# A nanobody against a tyrosine-bearing helix of a Blattabacterium nuclease

A tyrosine on a helix of the target, a putative pre-16S rRNA nuclease from Blattabacterium, stands at the centre of this site and meets the nanobody with both its ring and its backbone. Every structure and every effect on binding described here is calculated, and none is measured.

Target sequence: MAKILGIDYGKIITGLSITDVKQIFAFGLNAIPTKNLMNFLEYFLVYEKIEKIVVGLPKKLNNQKEILIESEIQKFINKFQMKYPKIIIERLDERFTSKMAFDTMIKLGLKKKKRRKKVILNQISATIILQSYLTKKEKKINNS

Starting nanobody: EVQLVESGGGLVQAGGSLRLSCVASGITISGRLLAWYRQPPGNERDWVATIYHEGPFSADSVKGRFTVSRDNAKNTLYLQMNSLEPEDTATYYCWDSREQIWGQGTLVTVSS

The predicted pose of the binder on its target:
Amino acid sequence: MAKILGIDYGKIITGLSITDVKQIFAFGLNAIPTKNLMNFLEYFLVYEKIEKIVVGLPKKLNNQKEILIESEIQKFINKFQMKYPKIIIERLDERFTSKMAFDTMIKLGLKKKKRRKKVILNQISATIILQSYLTKKEKKINNS
Amino acid sequence: EVQLVESGGGLVQAGGSLRLSCVASGITISGRLLAWYRQPPGNERDWVATIYHEGPFSADSVKGRFTVSRDNAKNTLYLQMNSLEPEDTATYYCWDSREQIWGQGTLVTVSS
């Protein structure tokens, strides 16, 4: 009934994706500076009914940068939950998304140089995170 | 087929104003999330502003100087740029999130 939002949290740029109301397809929504993320969500949620946000896990948690990013993600999640306690937050492991992001960029006809642009990569990664979540949700329903 | 076509770019002196247009075909822009991005020469594409329903949400660097609006009857997105600075020199692109498409871009050059 309501839409699901996908978030690829980056230190500098955050990518956003959203589902249709039937939660079948994920679409890229925007890519914005991370410092604007909370303010953008406050703006966006005035107009959009979201039941769930899916936030990716960092690719690796065994280096200092990924540990610091995860700490920032937790701070964002805590702040968001205090303001929007009825929206469910779920986490998704991103370790398999790099191949899907590459394949998606090829399908969109992106050249190698353009594949490294942060805005485009963050939008694609957020879409893959959300699409992967939808696929796992459908698989769990069919197996149970 | 869906197209976004930007226009209105050109050469302008610092402190001047310019209005960019993004004409959409194949979609109706009403109620859609649309955005302006810009790519300065030799740099990556940067977000400028997003419009969803009533009002824009803009980058700090352009807040107060740039205004995004749309005319649903003309199916056109606008970027009004005031108090232009040389650092605003870039190719400006409009973006539609639903169809995942970019326009071809329009070049804005701000001379000092």
């Amino acid at each position: 009934m309501a839409k699901i939002l996908g978030i690829d949290y980056g230190k500098i740029i955050t990518g956003l994706s959203i589902t249709d109301v039937k939660q079948i397809f994920a679409f890229g929504l925007n890519a914005i500076p991370t410092k604007n993320l909370m303010n953008f969500l406050e703006y966006f949620l005035v107009y959009e009914k979201i039941e769930k946000i899916v936030v990716g896990l960092p690719k690796k948690l065994n280096n200092q940068k990924e540990i610091l990013i995860e700490s920032e993600i937790q701070k964002f999640i805590n702040k968001f939950q205090m303001k929007y306690p009825k929206i469910i937050i779920e986490r998704l492991d991103e370790r398999f998304t790099s191949k899907m992001a590459f394949d998606t960029m090829i399908k969109l006809g992106l050249k190698k140089k353009k594949r490294r642009k942060k805005v485009i990569l963050n939008q694609i990664s957020a879409t893959i995170i959300l699409q992967s979540y939808l696929t796992k949700k459908e698989k769990k329903i069919n197996n149970s | 087929e869906v197209q976004l076509v930007e226009s209105g770019g050109g050469l302008v002196q610092a402190g001047g104003s310019l209005r960019l247009s993004c004409v959409a075909s194949g979609i109706t822009i009403s109620g859609r999330l649309l955005a302006w991005y810009r790519q300065p020469p030799g740099n990556e594409r940067d977000w400028v502003a997003t419009i969803y329903h009533e009002g824009p949400f803009s980058a700090d660097s352009v807040k107060g100087r740039f205004t995004v609006s749309r005319d649903n009857a003309k199916n056109t997105l606008y970027l009004q740029m005031n108090s232009l600075e040389p650092e605003d020199t870039a190719t400006y692109y409009c973006w539609d999130s639903r169809e995942q498409i970019w326009g071809q871009g329009t070049l804005v050059t701000v001379s000092s």

Numbering runs sequentially along each chain, without an antibody scheme. That tyrosine is Tyr43, and with target Phe40, Phe44 and Tyr47 it forms an aromatic face that the binder's CDR2 covers. Beside it runs a target strand, Phe27 to Pro33, met by CDR1, CDR3 and the framework. All mutations are in the binder, and each mutant is built on and compared with the incumbent, the best design so far.

## The aromatic face and its border with the strand

We begin with L33V/Y52F. Binder Leu33, in CDR1, rests on target Leu29 and Phe44. Binder Tyr52, in CDR2, lies against target Tyr43, Phe44 and Tyr47, and hydrogen-bonds to Glu48 and, through its backbone, to Tyr43. If both mutations are made, the binder is predicted to bind far worse. No reliable pose emerges. Valine shortens the reach and phenylalanine lacks the hydroxyl, and either could be responsible.

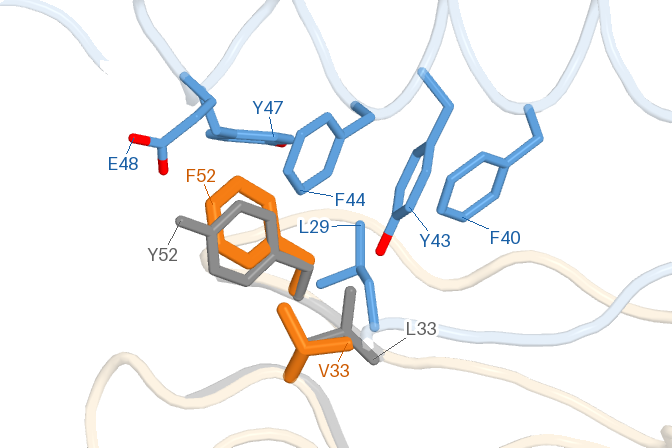
L33V/Y52F overlaid on the incumbent's pose, with old side chains gray, new ones orange, and target residues, including Leu29, Phe44 and Glu48, blue. Here and below, any dashes link polar atoms that lie close in one sampled model; the description keeps to bonds found in a majority of the models.

F57W changes a CDR2 ring that sits against target Asn36, Asn39, Phe40 and Tyr43. In silico, affinity declines sharply, and the binder has no dependable placement. An indole may be too large for this spot on the helix.

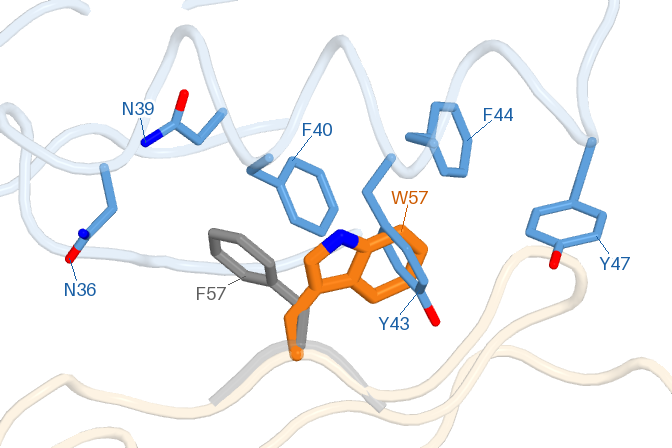
F57W overlaid on the incumbent's pose, near target Asn39, Phe40 and Tyr43.

L33W replaces the leucine touching target Leu29 and Phe44. Its effect is to reduce predicted binding greatly. The docking is uncertain, but I suspect the space between strand and helix cannot take a double ring.

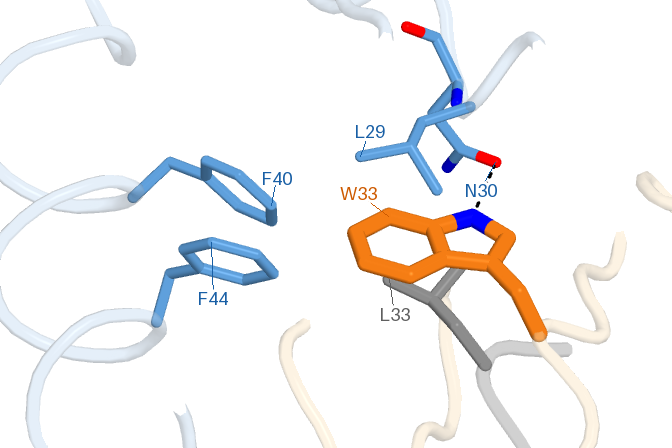
L33W with target Leu29, Asn30, Phe40 and Phe44.

Y52K/F57M exchanges both CDR2 rings that flank target Tyr43. As a result, computed affinity falls steeply, and no convincing complex forms. Flexible chains probably cover the aromatic face poorly, though we cannot apportion the loss.

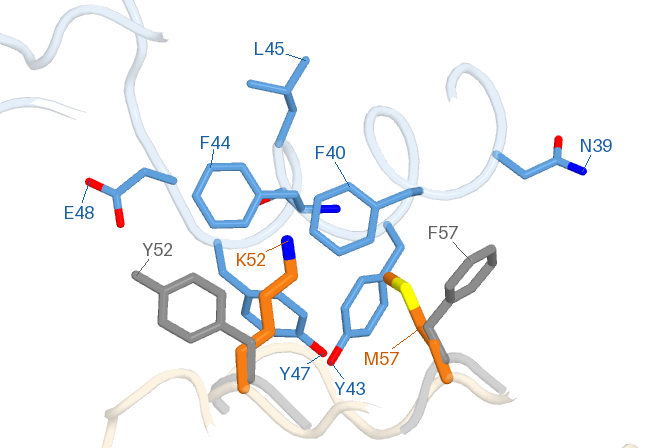
Y52K/F57M overlaid on the incumbent's pose, along target Phe40, Tyr43, Tyr47 and Glu48.

Y52V alters only the tyrosine that reaches target Glu48. In the prediction, this mutant badly underperforms the incumbent and finds no settled orientation. Valine is presumably too short to span the target's rings, and its side chain offers no hydrogen bond.

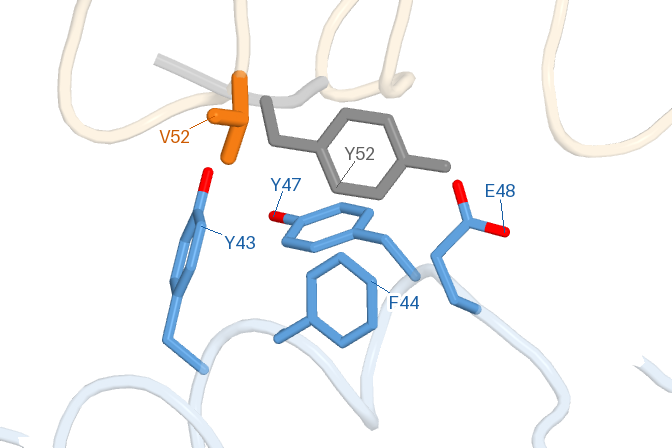
Y52V facing target Tyr43, Phe44, Tyr47 and Glu48.

L33Q/R98P changes the leucine on target Leu29 and Phe44, along with a CDR3 arginine that only grazes target Phe27. Once both are made, the binder is expected to grip far more loosely. Its position is unresolved. An amide may be unwelcome among hydrophobic groups, or proline may distort CDR3.

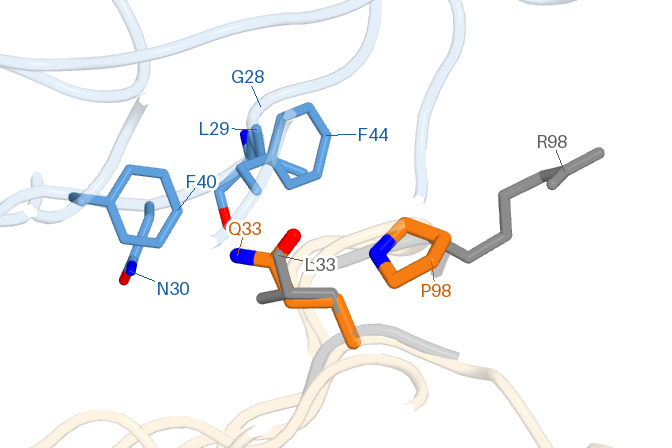
L33Q/R98P overlaid on the incumbent's pose, near target Gly28, Leu29 and Phe44.

## Around the end of the helix

In S30G/H53K, binder Ser30 of CDR1 has no persistent target contact, while His53 of CDR2 leans on target Tyr47. If this pair is introduced, the binder is predicted to bind better, and it becomes the incumbent. Gly30 also lacks a steady contact, but Lys53 keeps the packing on Tyr47 and adds a hydrogen bond to its backbone.

Elsewhere, binder Trp102 gains target Ile120, while binder Leu33, Tyr52 and Phe57 lose their packing on target Phe44, Tyr43 and Asn36, respectively. Lysine suits an exposed carbonyl near a helix end, which could explain the gain, although an effect of glycine on the loop cannot be excluded.

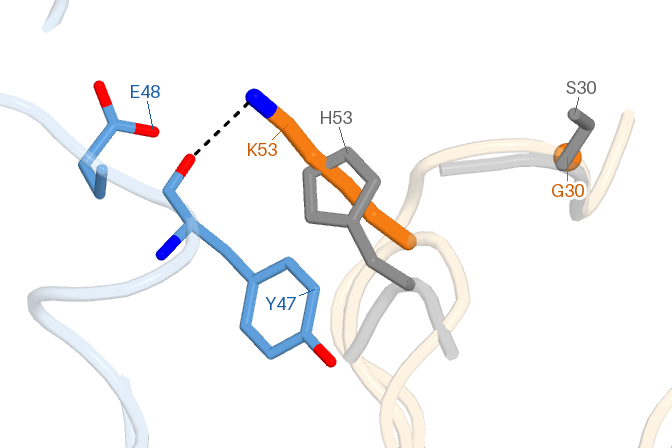
The S30G/H53K mutant near target Tyr47 and Glu48.

Y52P replaces a tyrosine that now lies against target Phe44, Tyr47 and Glu48, with both hydrogen bonds intact. Computed affinity drops far below the incumbent's, and no trustworthy pose remains. Proline removes the aromatic ring, hydroxyl and backbone NH together, probably leaving little to hold the helix.

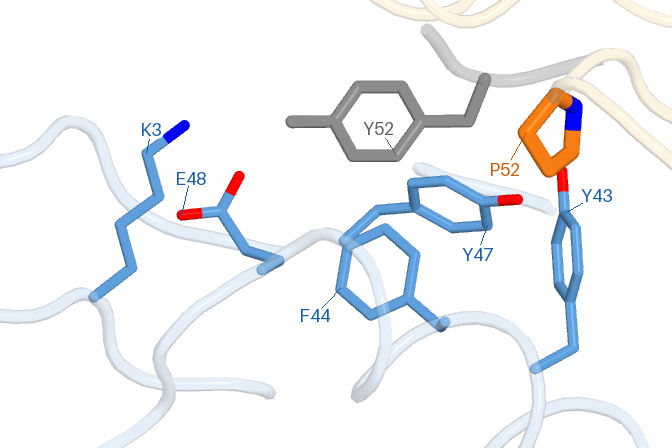
Y52P overlaid on the incumbent's pose, opposite target Tyr43, Phe44, Tyr47 and Glu48.

## Between strand and helix

L33R puts a charge where the binder's leucine now touches only target Leu29. This cuts predicted binding severely, and the complex is poorly defined. Burying a guanidinium among hydrophobic side chains is likely to be costly.

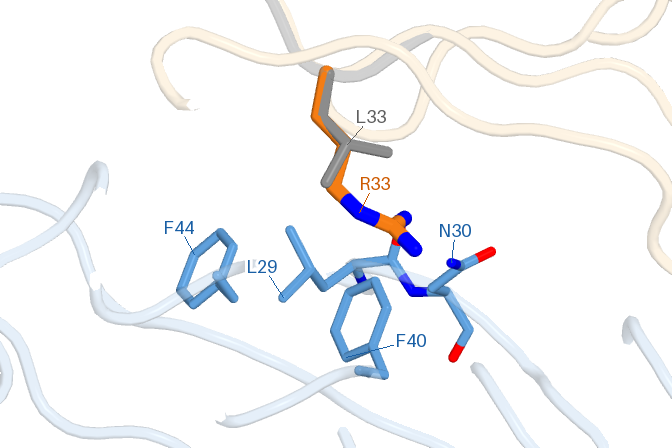
L33R among target Leu29, Asn30, Phe40 and Phe44.

L33F puts a phenyl ring in place of that same leucine on target Leu29. As a result, modelled affinity increases greatly, and this mutant is the new incumbent. Phe33 contacts target Leu29, Asn30, Phe40 and Phe44, bridging strand and helix. Binder Trp95 gains a hydrogen bond to the backbone of target Leu29, while binder Trp102 loses target Val119. The fit looks specific: a single nonpolar ring seems to fill a space that leucine underfills and tryptophan overfills.

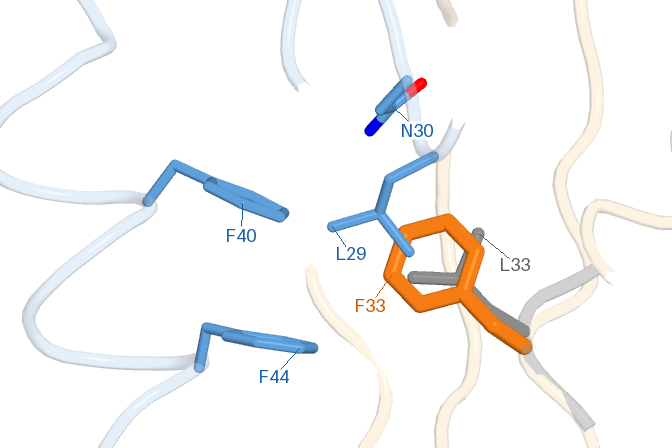
L33F with target Leu29, Asn30, Phe40 and Phe44.

## CDR3 along the strand

K53H/S97N restores histidine in place of the lysine bonded to target Tyr47. It also changes CDR3 Ser97, which touches target Leu29 and hydrogen-bonds to the backbone of Gly28. The pair is predicted to fall far short of the incumbent. His53 packs on Tyr47 without the hydrogen bond, and Asn97 bonds to the backbones of Gly28 and Leu29. However, binder Trp95 loses its bond to Leu29, and binder Gln100 its packing on Gly28. Asparagine may simply displace its neighbours, but either mutation could carry the cost.

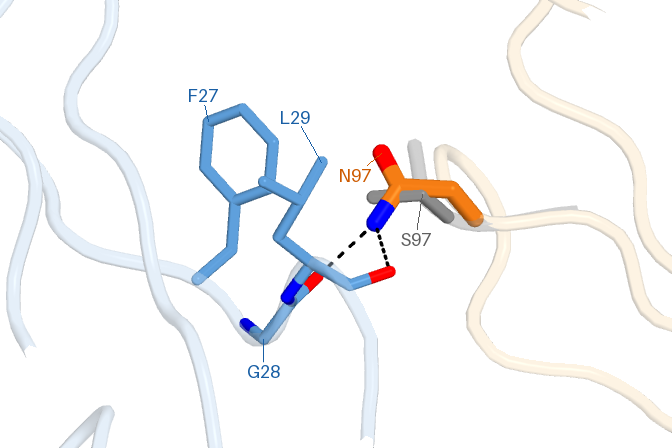
S97N, from the K53H/S97N mutant, beside target Phe27, Gly28 and Leu29.

S97W alone replaces that serine beside target Gly28 and Leu29. With it, the modelled grip is much looser than the incumbent's. Trp97 keeps the Gly28 bond and packs against target Ile18 and Leu29, and binder Trp47, Trp95 and Trp102 pick up packing too. Yet hydrogen bonds vanish from binder Tyr37 to target Gln123, Thr50 to Asn30, and Trp95 to Leu29. The bulk apparently shifts the binder, and the added packing does not make up for it.

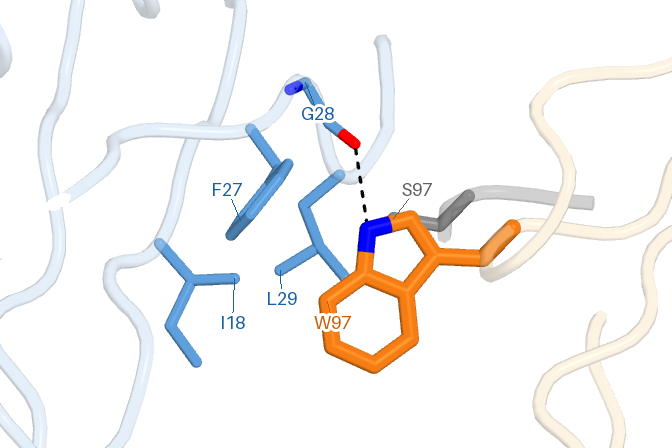
S97W with target Ile18, Phe27, Gly28 and Leu29.

## CDR2 against the tyrosines, and its neighbours

G55D adds a side chain to the CDR2 glycine whose backbone hydrogen-bonds to target Tyr43. If it is made, predicted binding is far worse. Asp55 keeps that bond and both packs against and hydrogen-bonds to target Tyr47, but binder Lys53 loses its bond to the Tyr47 backbone. The turn may need glycine's freedom to place the lysine.

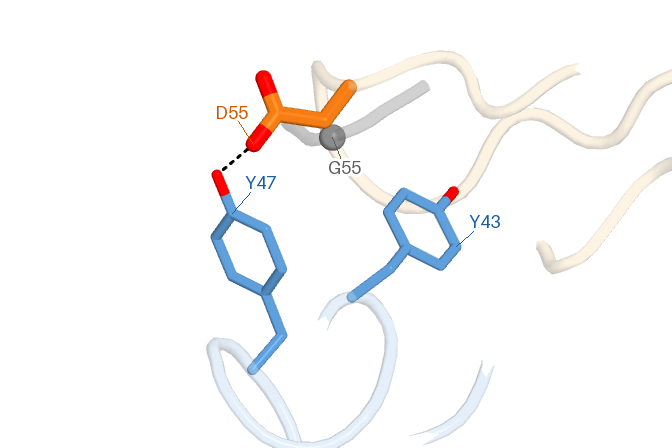
G55D beside target Tyr43 and Tyr47.

G55Q tries a longer, neutral side chain at the same backbone contact with target Tyr43. In silico, affinity declines drastically, with no credible docking. Charge alone is therefore unlikely to explain the aspartate result, and the turn may resist side chains generally.

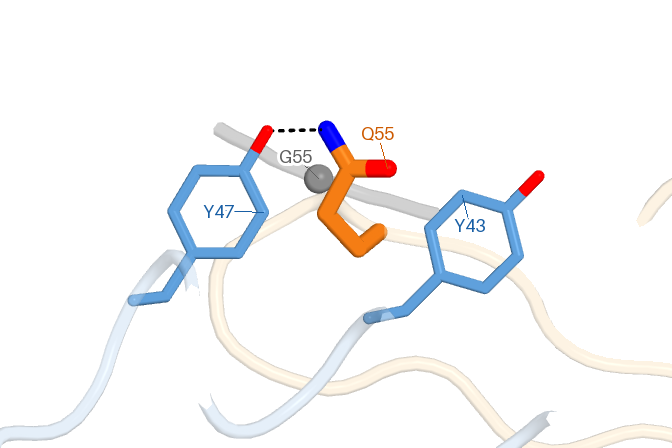
G55Q beside target Tyr43 and Tyr47.

Y52W/F57Y enlarges binder Tyr52, on target Phe44, Tyr47 and Glu48, and binder Phe57, now on target Asn39, Phe40 and Tyr43. The computed effect is a large reduction in binding, and the pose is indeterminate. Aromatic character by itself seems insufficient, though we cannot say which ring is at fault.

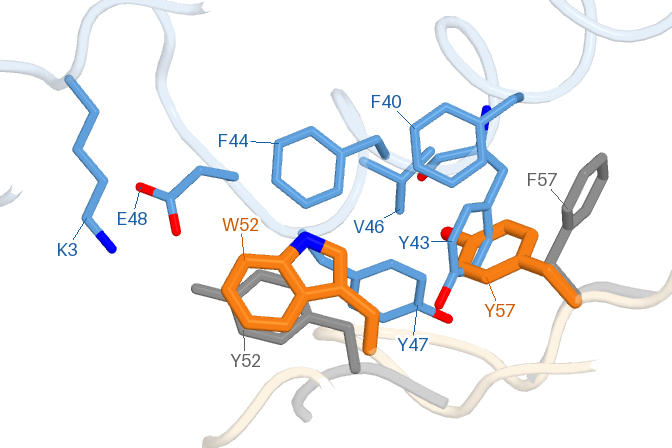
Y52W/F57Y overlaid on the incumbent's pose, along target Phe40, Tyr43, Tyr47 and Glu48.

P56G/S97A changes a CDR2 proline that just brushes target Tyr43, and the CDR3 serine bonded to target Gly28. Predicted affinity holds about level, and the incumbent stays. Gly56 is equally peripheral, and Ala97 still touches target Leu29 but loses the hydrogen bond. Unless the two mutations offset each other, small size matters more at position 97 than the hydroxyl does.

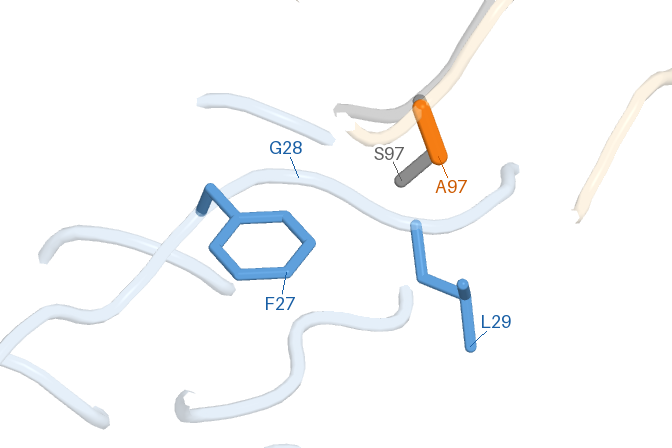
S97A, from the P56G/S97A mutant, beside target Phe27, Gly28 and Leu29.

G55R/F57M replaces the glycine bonded to target Tyr43 and the ring on target Asn39, Phe40 and Tyr43. This mutant underperforms the incumbent in the prediction. Met57 keeps the ring's partners, and Arg55 retains the backbone bond while lying against Tyr43 and Tyr47. As with aspartate, binder Lys53 loses its bond to Tyr47, a plausible cause, although methionine may contribute. The contacts do not explain why this drop is milder than with the other position 55 mutants.

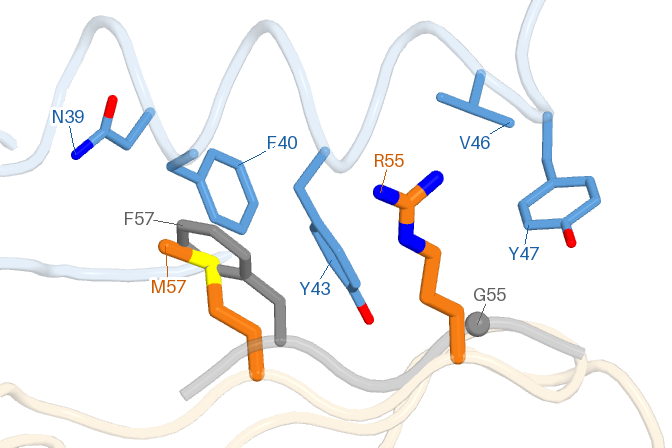
G55R/F57M with target Asn39, Phe40, Tyr43 and Tyr47.

## What the target asks of a binder

The best design is S30G/L33F/H53K. It is predicted to bind far better than the start, with moderate confidence in the modelled interface.

Final nanobody: EVQLVESGGGLVQAGGSLRLSCVASGITIGGRFLAWYRQPPGNERDWVATIYKEGPFSADSVKGRFTVSRDNAKNTLYLQMNSLEPEDTATYYCWDSREQIWGQGTLVTVSS

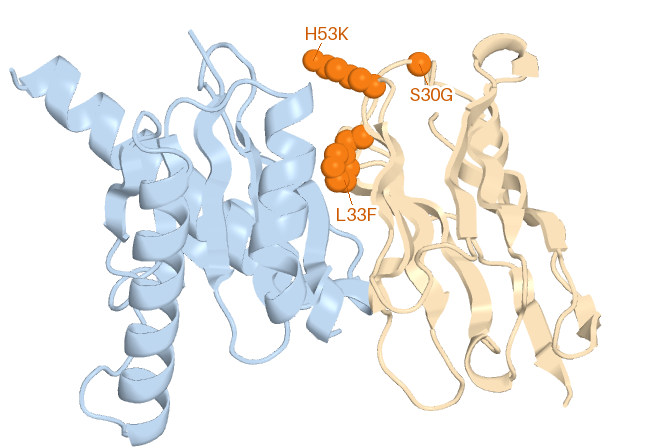
The whole final complex, with the target pale blue, the binder pale orange and side chains that differ from the start as orange spheres.

The predictions favor phenylalanine at binder position 33, joining target Leu29 to Phe40 and Phe44. Along the helix they favor binder Tyr52 reaching target Glu48, Gly55 close to target Tyr43, and Phe57 against target Phe40 and Tyr43. Binder Lys53 adds a bond to the target's Tyr47 backbone, though its benefit is never separated from that of Gly30. Position 97 appears to need a small residue, serine or probably alanine.

The unmutated binder residues Tyr37, Thr50 and Trp95 supply hydrogen bonds to the target strand that look worth preserving. The predictions argue against tryptophan at 33, 57 or 97, charge at 33, replacing Tyr52, and side chains at 55. Above all, they discourage adding contacts at the expense of existing hydrogen bonds.